The target was a putative chemotaxis response regulator receiver protein, CheY, from Nitrosopumilaceae. The site in question lay across parts of its helices and the loops beside them, a surface of mixed nonpolar, polar and charged side chains.

Target sequence: MKIRVMLIDDYHDVTGVISEFLGFNSIDVIAIGRNGKEAVELYKKYSPDVVVMDYLMPQYNGLYGLENIRKINPNAKVIMLTGSVDEKLQDELIAQGASEILPKPSSMNIIMETIKKVSINNSIPLSN

The starting design was a 63-residue minibinder: NPKPTTPAEKREAARRKKELLKELDEANYELVQIKTGQLPATPEEEEAVKAEKARIIAELRAL

The two are predicted to dock like this:
């Protein structure tokens, strides 16, 4: 069975290269959204196994998306991509239950391996 | 080339796929850095990476 992934990023070139790479690795990108509000709407509609979501997005950022997805499903697997080294932000993402935080940019292989890791992990999320 | 059928041919196809995916990852990483302004590149340099990527994808699809 293929892992069902949702990608949330406001740069189409970025979601395009990730989706292409994952497709060659038998991971199914089932939805693509452009902000945290779309992330919540698409999560409700498609129930993905893993969400890969950028933090910095106009209007509704990744923290908004993470918080509200976790309200829908407290066991949601959400990988956050951030270019920020701000420890306060990273602490907040962990507290809100991010499964992993990756730097932006990350290689497609790192993103793929992280998707595989969190998709099989039934342990307690990073938030307590 | 015909699709692999023997265990040895399947192992070689899998090995080649891993090699091509590593090359694709490297090309994609470079392209994202160019598009986000993190790596300066001339239009010719960007097009060369795109051409290399296209060749890699064609080979992946042929496997």
């Amino acid at each position: 069975m293929k892992i069902r992934v949702m990608l949330i990023d406001d740069y189409h070139d970025v979601t395009g290269v990730i989706s292409e790479f994952l497709g060659f690795n038998s991971i199914d990108v089932i939805a693509i959204g452009r902000n945290g509000k779309e992330a919540v709407e698409l999560y409700k509609k498609y129930s993905p196994d893993v969400v890969v979501m950028d933090y910095l997005m106009p209007q509704y950022n990744g923290l908004y998306g993470l918080e509200n997805i976790r309200k829908i499903n407290p066991n949601a697997k959400v990988i956050m991509l951030t270019g920020s080294v701000d420890e306060k932000l990273q602490d907040e993402l962990i507290a809100q239950g991010a499964s992993e935080i990756l730097p932006k940019p990350s290689s497609m292989n790192i993103i793929m391996e992280t998707i595989k890791k969190v998709s099989i992990n039934n342990s307690i999320p990073l938030s307590n | 080339n015909p699709k692999p059928t023997t265990p040895a041919e399947k192992r070689e196809a899998a090995r080649r796929k891993k090699e091509l995916l590593k090359e694709l990852d490297e090309a994609n990483y470079e392209l994202v850095q160019i598009k986000t302004g993190q790596l300066p590149a001339t239009p010719e340099e960007e097009e060369a990476v795109k051409a290399e990527k296209a060749r890699i994808i064609a080979e992946l699809r042929a496997l």

Every structure and every change in binding described here was computed, and none was measured. Each variant was made from the best design so far, called the baseline, and compared with it. Edits always refer to binder residues.

The first edit, D25K, swapped an acid for a base in the binder's first helix. The starting design could not be placed reliably on the target, so D25 had no contacts to read. The variant was predicted to bind worse. Its placement was just as uncertain, which left no structural explanation, and aspartate stayed.

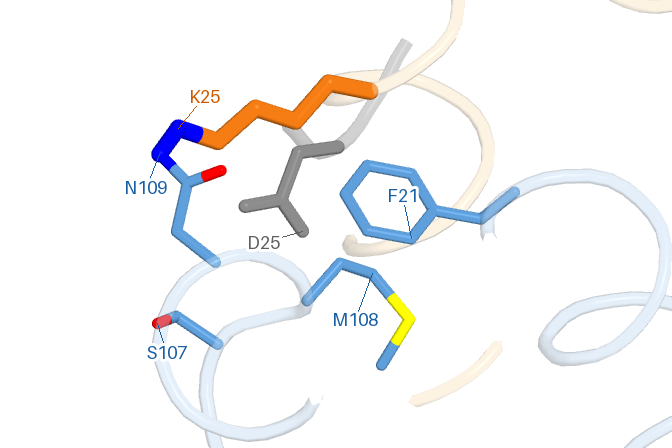
D25K near target F21, S107, M108 and N109, with the old side chain gray, the new one orange and the target's residues blue. Throughout, dashed lines are the polar contacts of just the one model drawn; the text counts only contacts that most of the models share.

K17R kept a positive charge in the same helix, where the lysine likewise had no known partners. Against the baseline, it was predicted to leave a better binder. The design now took a definite position, with R17 hydrogen bonded to the backbone of target F24. Arginine's longer reach and extra hydrogen-bond donors may have helped fix that position. K17R was carried forward.

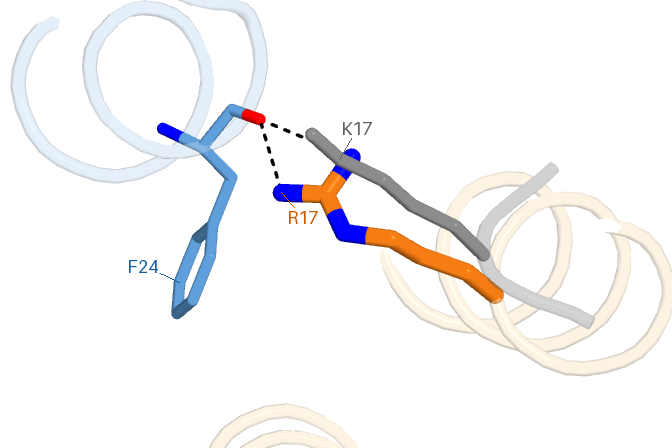
K17R beside target F24.

Y29W+V32A changed two residues of the first helix. Y29 had rested against target P105, S106 and S107, and V32 against target V17. This form was expected to grip the target far less tightly, and its placement became uncertain. The larger ring might have crowded the target's loop, or alanine might have left a gap, but the pair could not show which. Both were dropped.

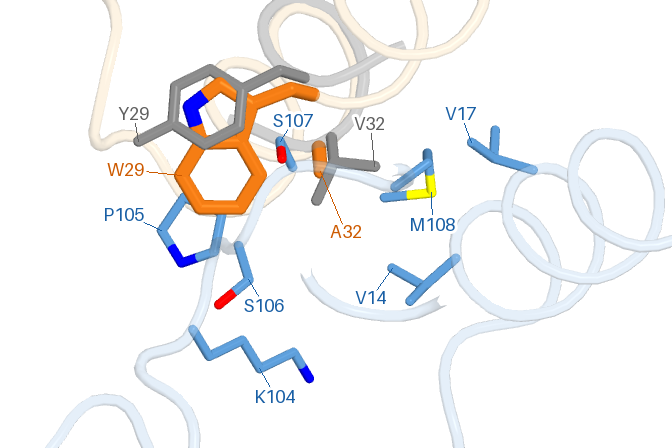
Y29W+V32A laid onto the baseline pose, with target V14, V17 and the stretch from K104 to M108.

L31Y put an aromatic ring where leucine had made no consistent contact with the target. According to the prediction, it made the binder far better at holding on. Y31 lay against target D13 and V17 and hydrogen bonded to D13. Tyrosine probably reached a surface that leucine could not, offering a ring to the valine and a hydroxyl to the acid. The baseline became K17R+L31Y.

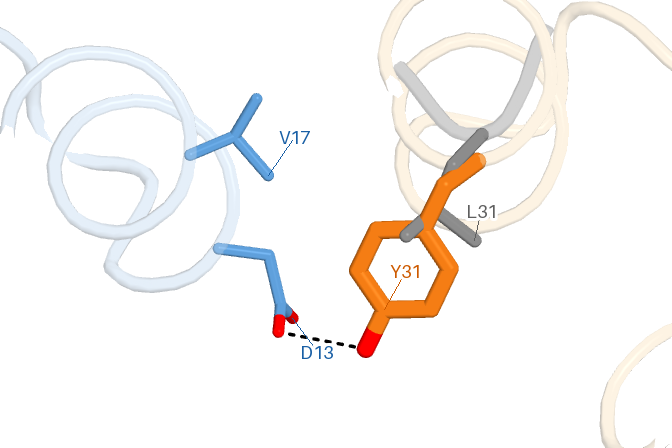
L31Y with target D13 and V17.

D25E lengthened the acidic side chain by one carbon. In this baseline, D25 sat against target F21, S107, M108 and N109 and hydrogen bonded to the backbone of the last two. Modelled binding was far worse, and no dependable arrangement emerged. M108 and N109 begin a target helix, where exposed backbone NH groups welcome a carboxylate. Since glutamate kept the charge, the likely trouble was that it held the carboxylate at the wrong distance. D25 remained.

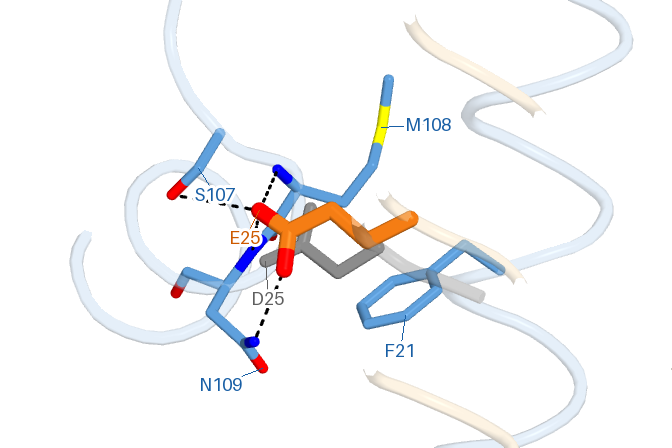
D25E with target F21, S107, M108 and N109.

L21V shortened a first-helix leucine that had leaned on target F24. It was predicted to leave a much poorer binder. V21 touched target F21 instead, while elsewhere binder T36 met target Y11 and binder Y31 lost its hydrogen bond to target D13. Valine was perhaps too short to reach the F24 ring, letting the helix settle differently. The edit was discarded.

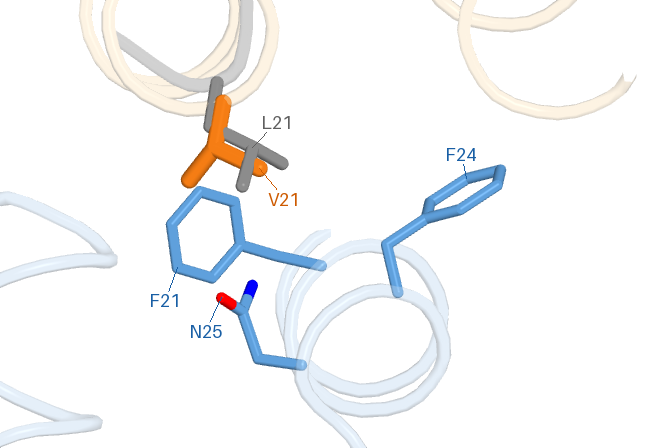
L21V with target F21, F24 and N25.

I57T placed a smaller, more polar residue in the second helix, where isoleucine had contacted target E20 and F24. This form was expected to grip about as tightly as the baseline. T57 gave up E20 but still touched F24, which suggested that the contact with E20 added little. With no gain, I57 was kept.

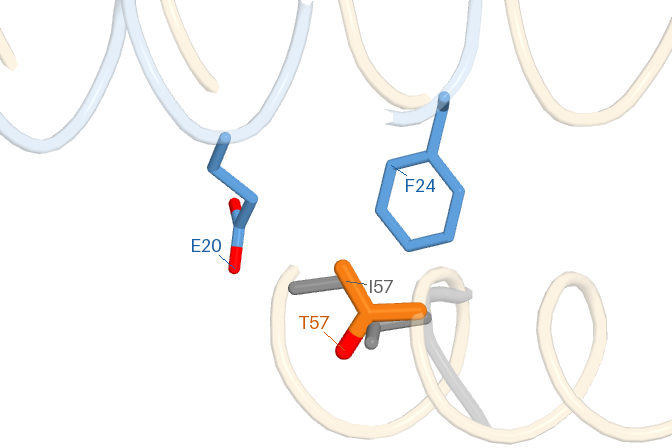
I57T with target E20 and F24.

R17G+Y31F removed the arginine that bonded to the backbone of target F24, along with the hydroxyl of the tyrosine that bonded to target D13. The prediction made the binder far worse at holding the target. G17 had no lasting contact, while F31 still lay against target D13 and V17 without the hydrogen bond. Either lost bond could have mattered, as could glycine's tendency to loosen a helix. Neither edit was retained.

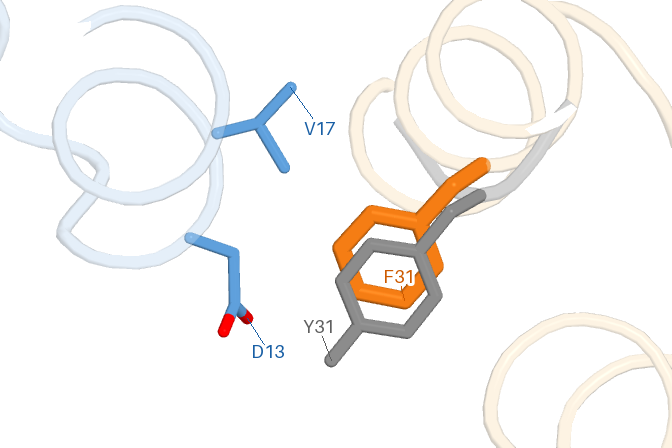
Y31F, from the R17G+Y31F variant, with target D13 and V17.

L21T returned to the leucine resting on target F24, this time with a small polar replacement. The variant was computed to bind far worse. Like valine, T21 touched target F21, and binder T36 met target Y11. Binder R17 also lost its bond to the F24 backbone, and binder L24 left that ring. Threonine and valine are both short and branch next to the backbone, so shape seemed a likelier cause than polarity. L21 stayed.

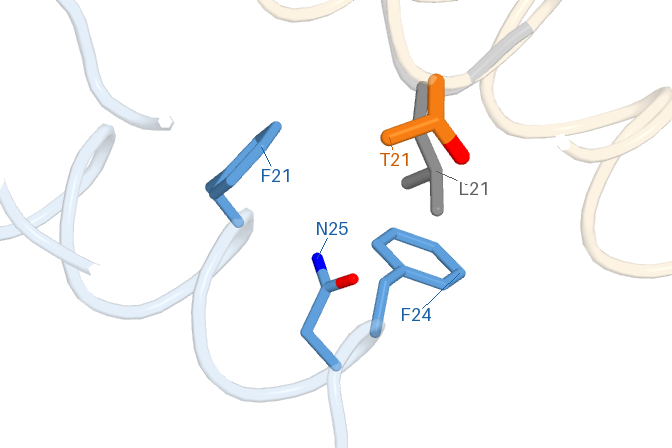
L21T with target F21, F24 and N25.

R61S trimmed a second-helix arginine that had lain against target F24. It was predicted to leave a poorer binder. S61 only grazed the ring. Arginine can cover an aromatic face with its carbon chain and flat charged tip, and serine presumably left that surface exposed. The baseline kept R61.

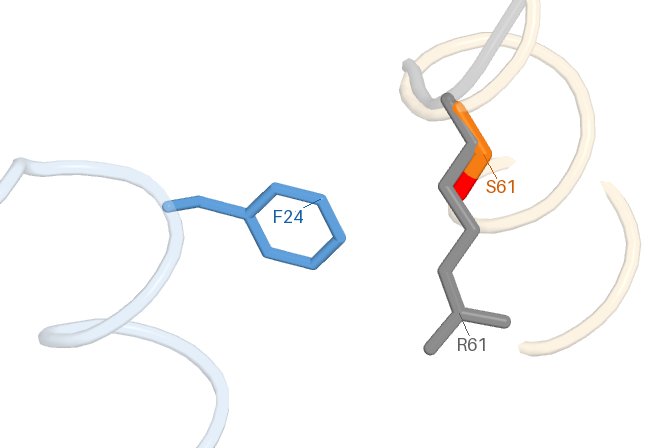
R61S beside target F24.

I57Y introduced a large ring in place of the isoleucine that touched target E20 and F24. The expected grip was much weaker, and the binder could no longer be placed with confidence. Given that the smaller threonine had been tolerated, this position probably lacked room for tyrosine. The edit was set aside.

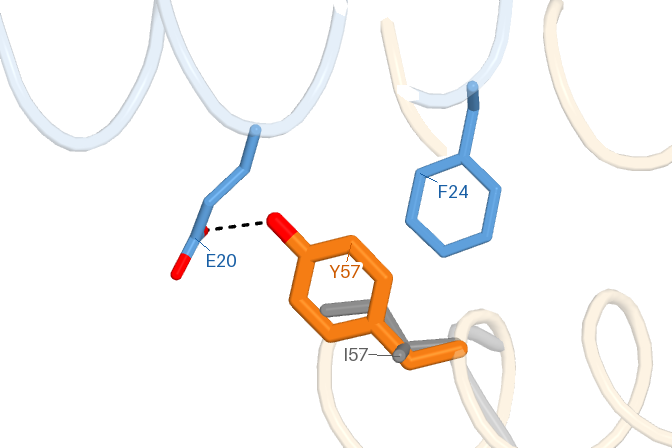
I57Y with target E20 and F24.

R17Y+R61Q replaced both arginines around target F24, one bonded to its backbone and the other resting against it. According to the prediction, the binder became far worse at holding the target. No clear binding position remained. The result fitted the earlier signs that these arginines helped, though it could not divide the loss between them. Both arginines stayed.

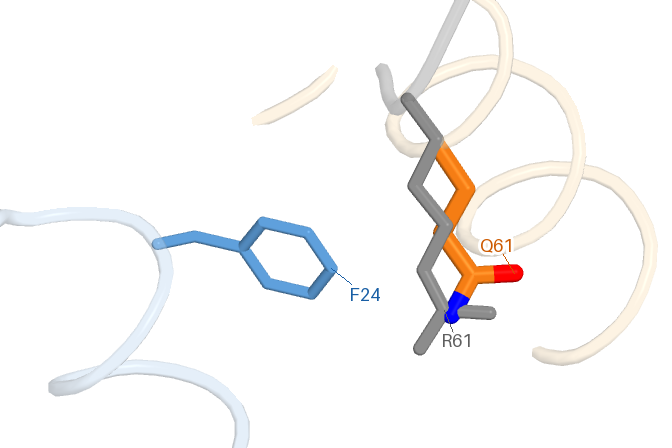
R61Q, from the R17Y+R61Q variant, beside target F24.

D25Y put a bulky aromatic residue in place of the aspartate bonded to the backbone of target M108 and N109. Predicted binding was far worse. The binder adopted a different pose, in which Y25 touched target V14, I18, S107 and M108 and hydrogen bonded to the backbone of S106. Tyrosine apparently could not fit where aspartate had, and the new contacts did not make up for the old arrangement. It was not kept.

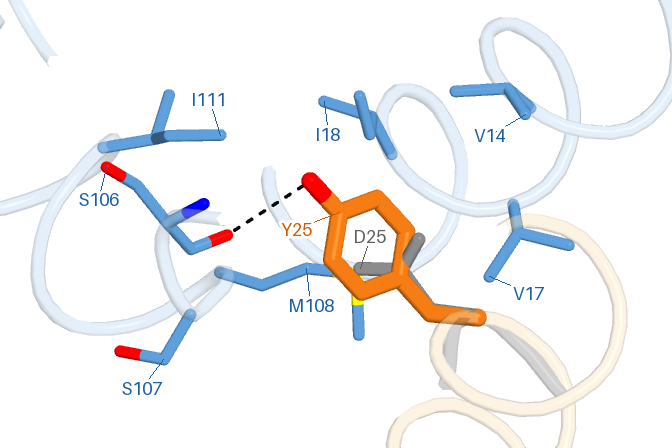
D25Y with target V14, V17, I18, S106, S107 and M108, the baseline binder laid onto the variant's pose.

L24K+N28Y altered neighboring turns of the first helix. L24 had nestled against target F21 and F24, and N28 against target V17 and M108. The pair was predicted to leave a much poorer binder, with no trustworthy placement. A charge among the aromatic rings could have been costly, and so could a large ring in the middle of the interface. Their effects could not be separated, and both were dropped.

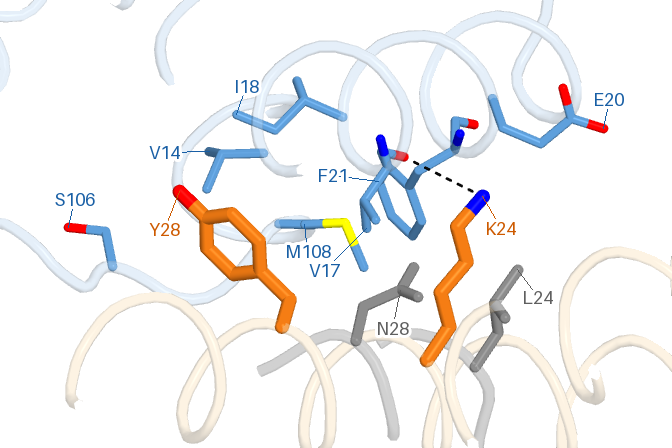
L24K+N28Y with target V14, V17, E20, F21 and M108.

D25L offered a nonpolar side chain of roughly similar shape where aspartate touched target F21 and bonded to the backbone of M108 and N109. This form was expected to grip far less tightly, and its position on the target was unresolved. Leucine cannot accept hydrogen bonds. Together with the lysine, glutamate and tyrosine results, this suggested a need for both short reach and a good acceptor. D25 was retained.

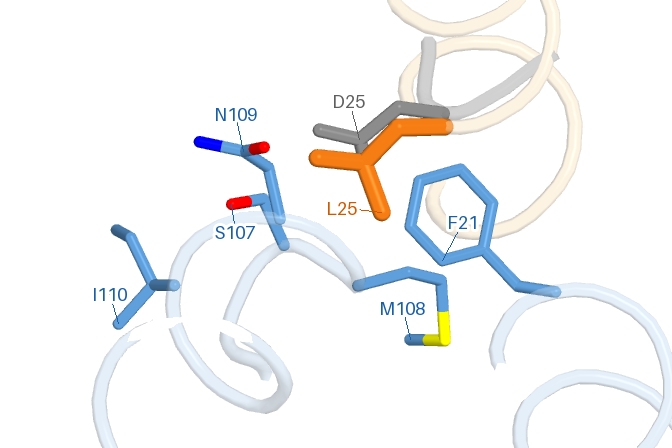
D25L laid onto the baseline pose, with target F21, S107, M108 and N109.

V32A was then tried alone, in a baseline where the valine only brushed target V14 and V17. The prediction made the binder far worse at holding the target, and a reliable pose was lost. Such light contacts did not explain so large an effect. The result did suggest that V32A could have accounted for the earlier Y29W+V32A loss, leaving tryptophan's own effect unknown. V32 stayed.

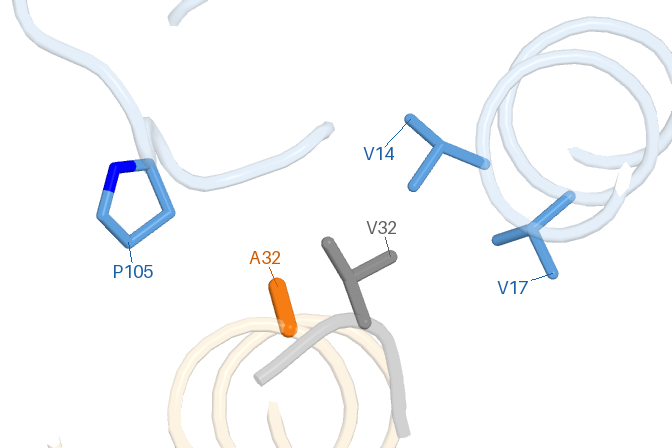
V32A with target V14, V17 and P105.

Q33F replaced a first-helix glutamine that just skimmed target P105. The variant was predicted to bind worse. F33 made fuller contact with the proline, ordinarily a favorable pairing, so the contacts did not account for the decline. The baseline kept Q33.

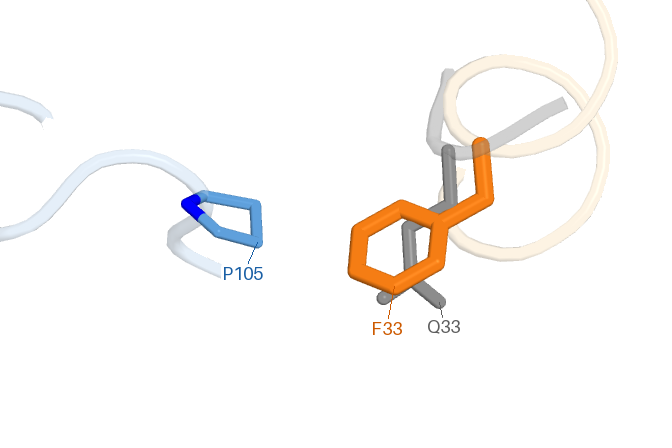
Q33F beside target P105.

N28S+K53R made a conservative change in each helix. N28 had touched target V17 and M108, and K53 had formed a salt bridge with target E20. Against the baseline, the pair was predicted to leave a better binder. S28 touched only M108, and R53 kept the salt bridge. Binder T36 gained contact with target Y11, while binder Y31 lost its hydrogen bond to target D13. Serine may have let the helix seat more comfortably, or arginine may have paired better with the acid, but neither was tested alone. Both were carried forward.

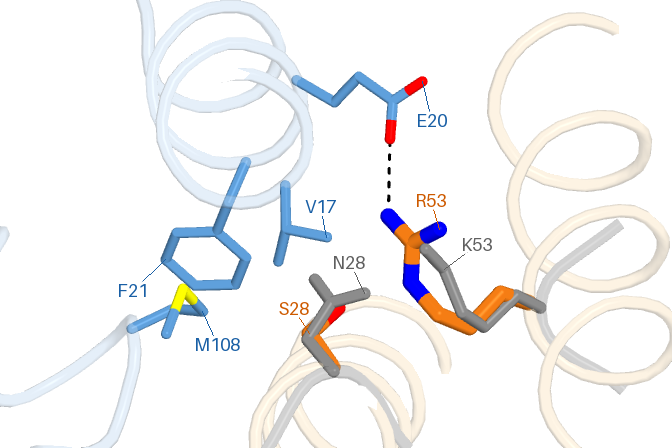
N28S+K53R with target V17, E20, F21 and M108.

The best design overall was therefore K17R+N28S+L31Y+K53R. It was predicted to bind far better than the starting design, and its interface was modelled with confidence.

Final sequence: NPKPTTPAEKREAARRRKELLKELDEASYEYVQIKTGQLPATPEEEEAVKAERARIIAELRAL

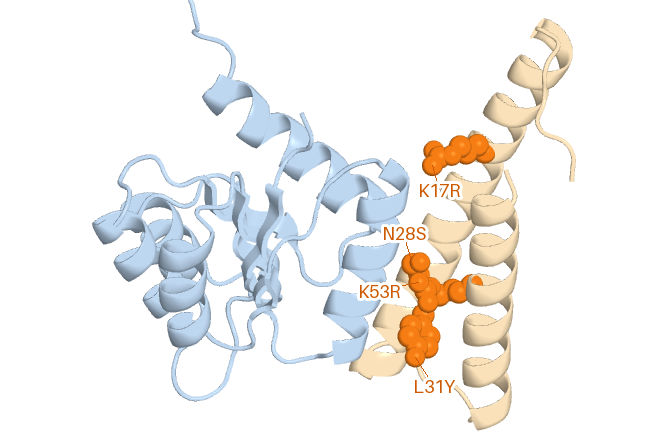
The whole final complex, with the target pale blue, the binder pale orange and the side chains that differ from the start as orange spheres.

Taken together, the predictions favored a binder that surrounded target F24. Binder L21, L24, I57, L60 and R61 all lay against it, L24 also reached target F21, and R17 bonded to the F24 backbone. The preferred side chains were leucine at 21 and arginine at 17 and 61, with a modestly sized residue at 57, where isoleucine or threonine served. Short branched residues at 21, serine at 61 and tyrosine at 57 were best avoided.

At the target helix beginning with M108 and N109, the predictions favored aspartate at binder position 25 over every replacement tried, whether longer, basic, aromatic or aliphatic. Further along, they favored tyrosine at 31 against target D13 and V17, probably in good part for its ring, since the best design lacked its hydrogen bond. Valine at 32 was preferred to alanine, and phenylalanine at 33 was disfavored. Serine at 28, beside target M108, and arginine at 53, paired with target E20, were supported only as a pair.

The remaining modelled contacts came from binder Y29 along target P105 to S107, Q38 at target P105, T36 at target Y11, and a salt bridge from K35 to target D13, none of them tested singly. Overall, the predictions favored well-fitted cover for the target's nonpolar side chains and precisely placed partners for its backbone and acids, with added bulk helping only at a position that had not yet engaged the target.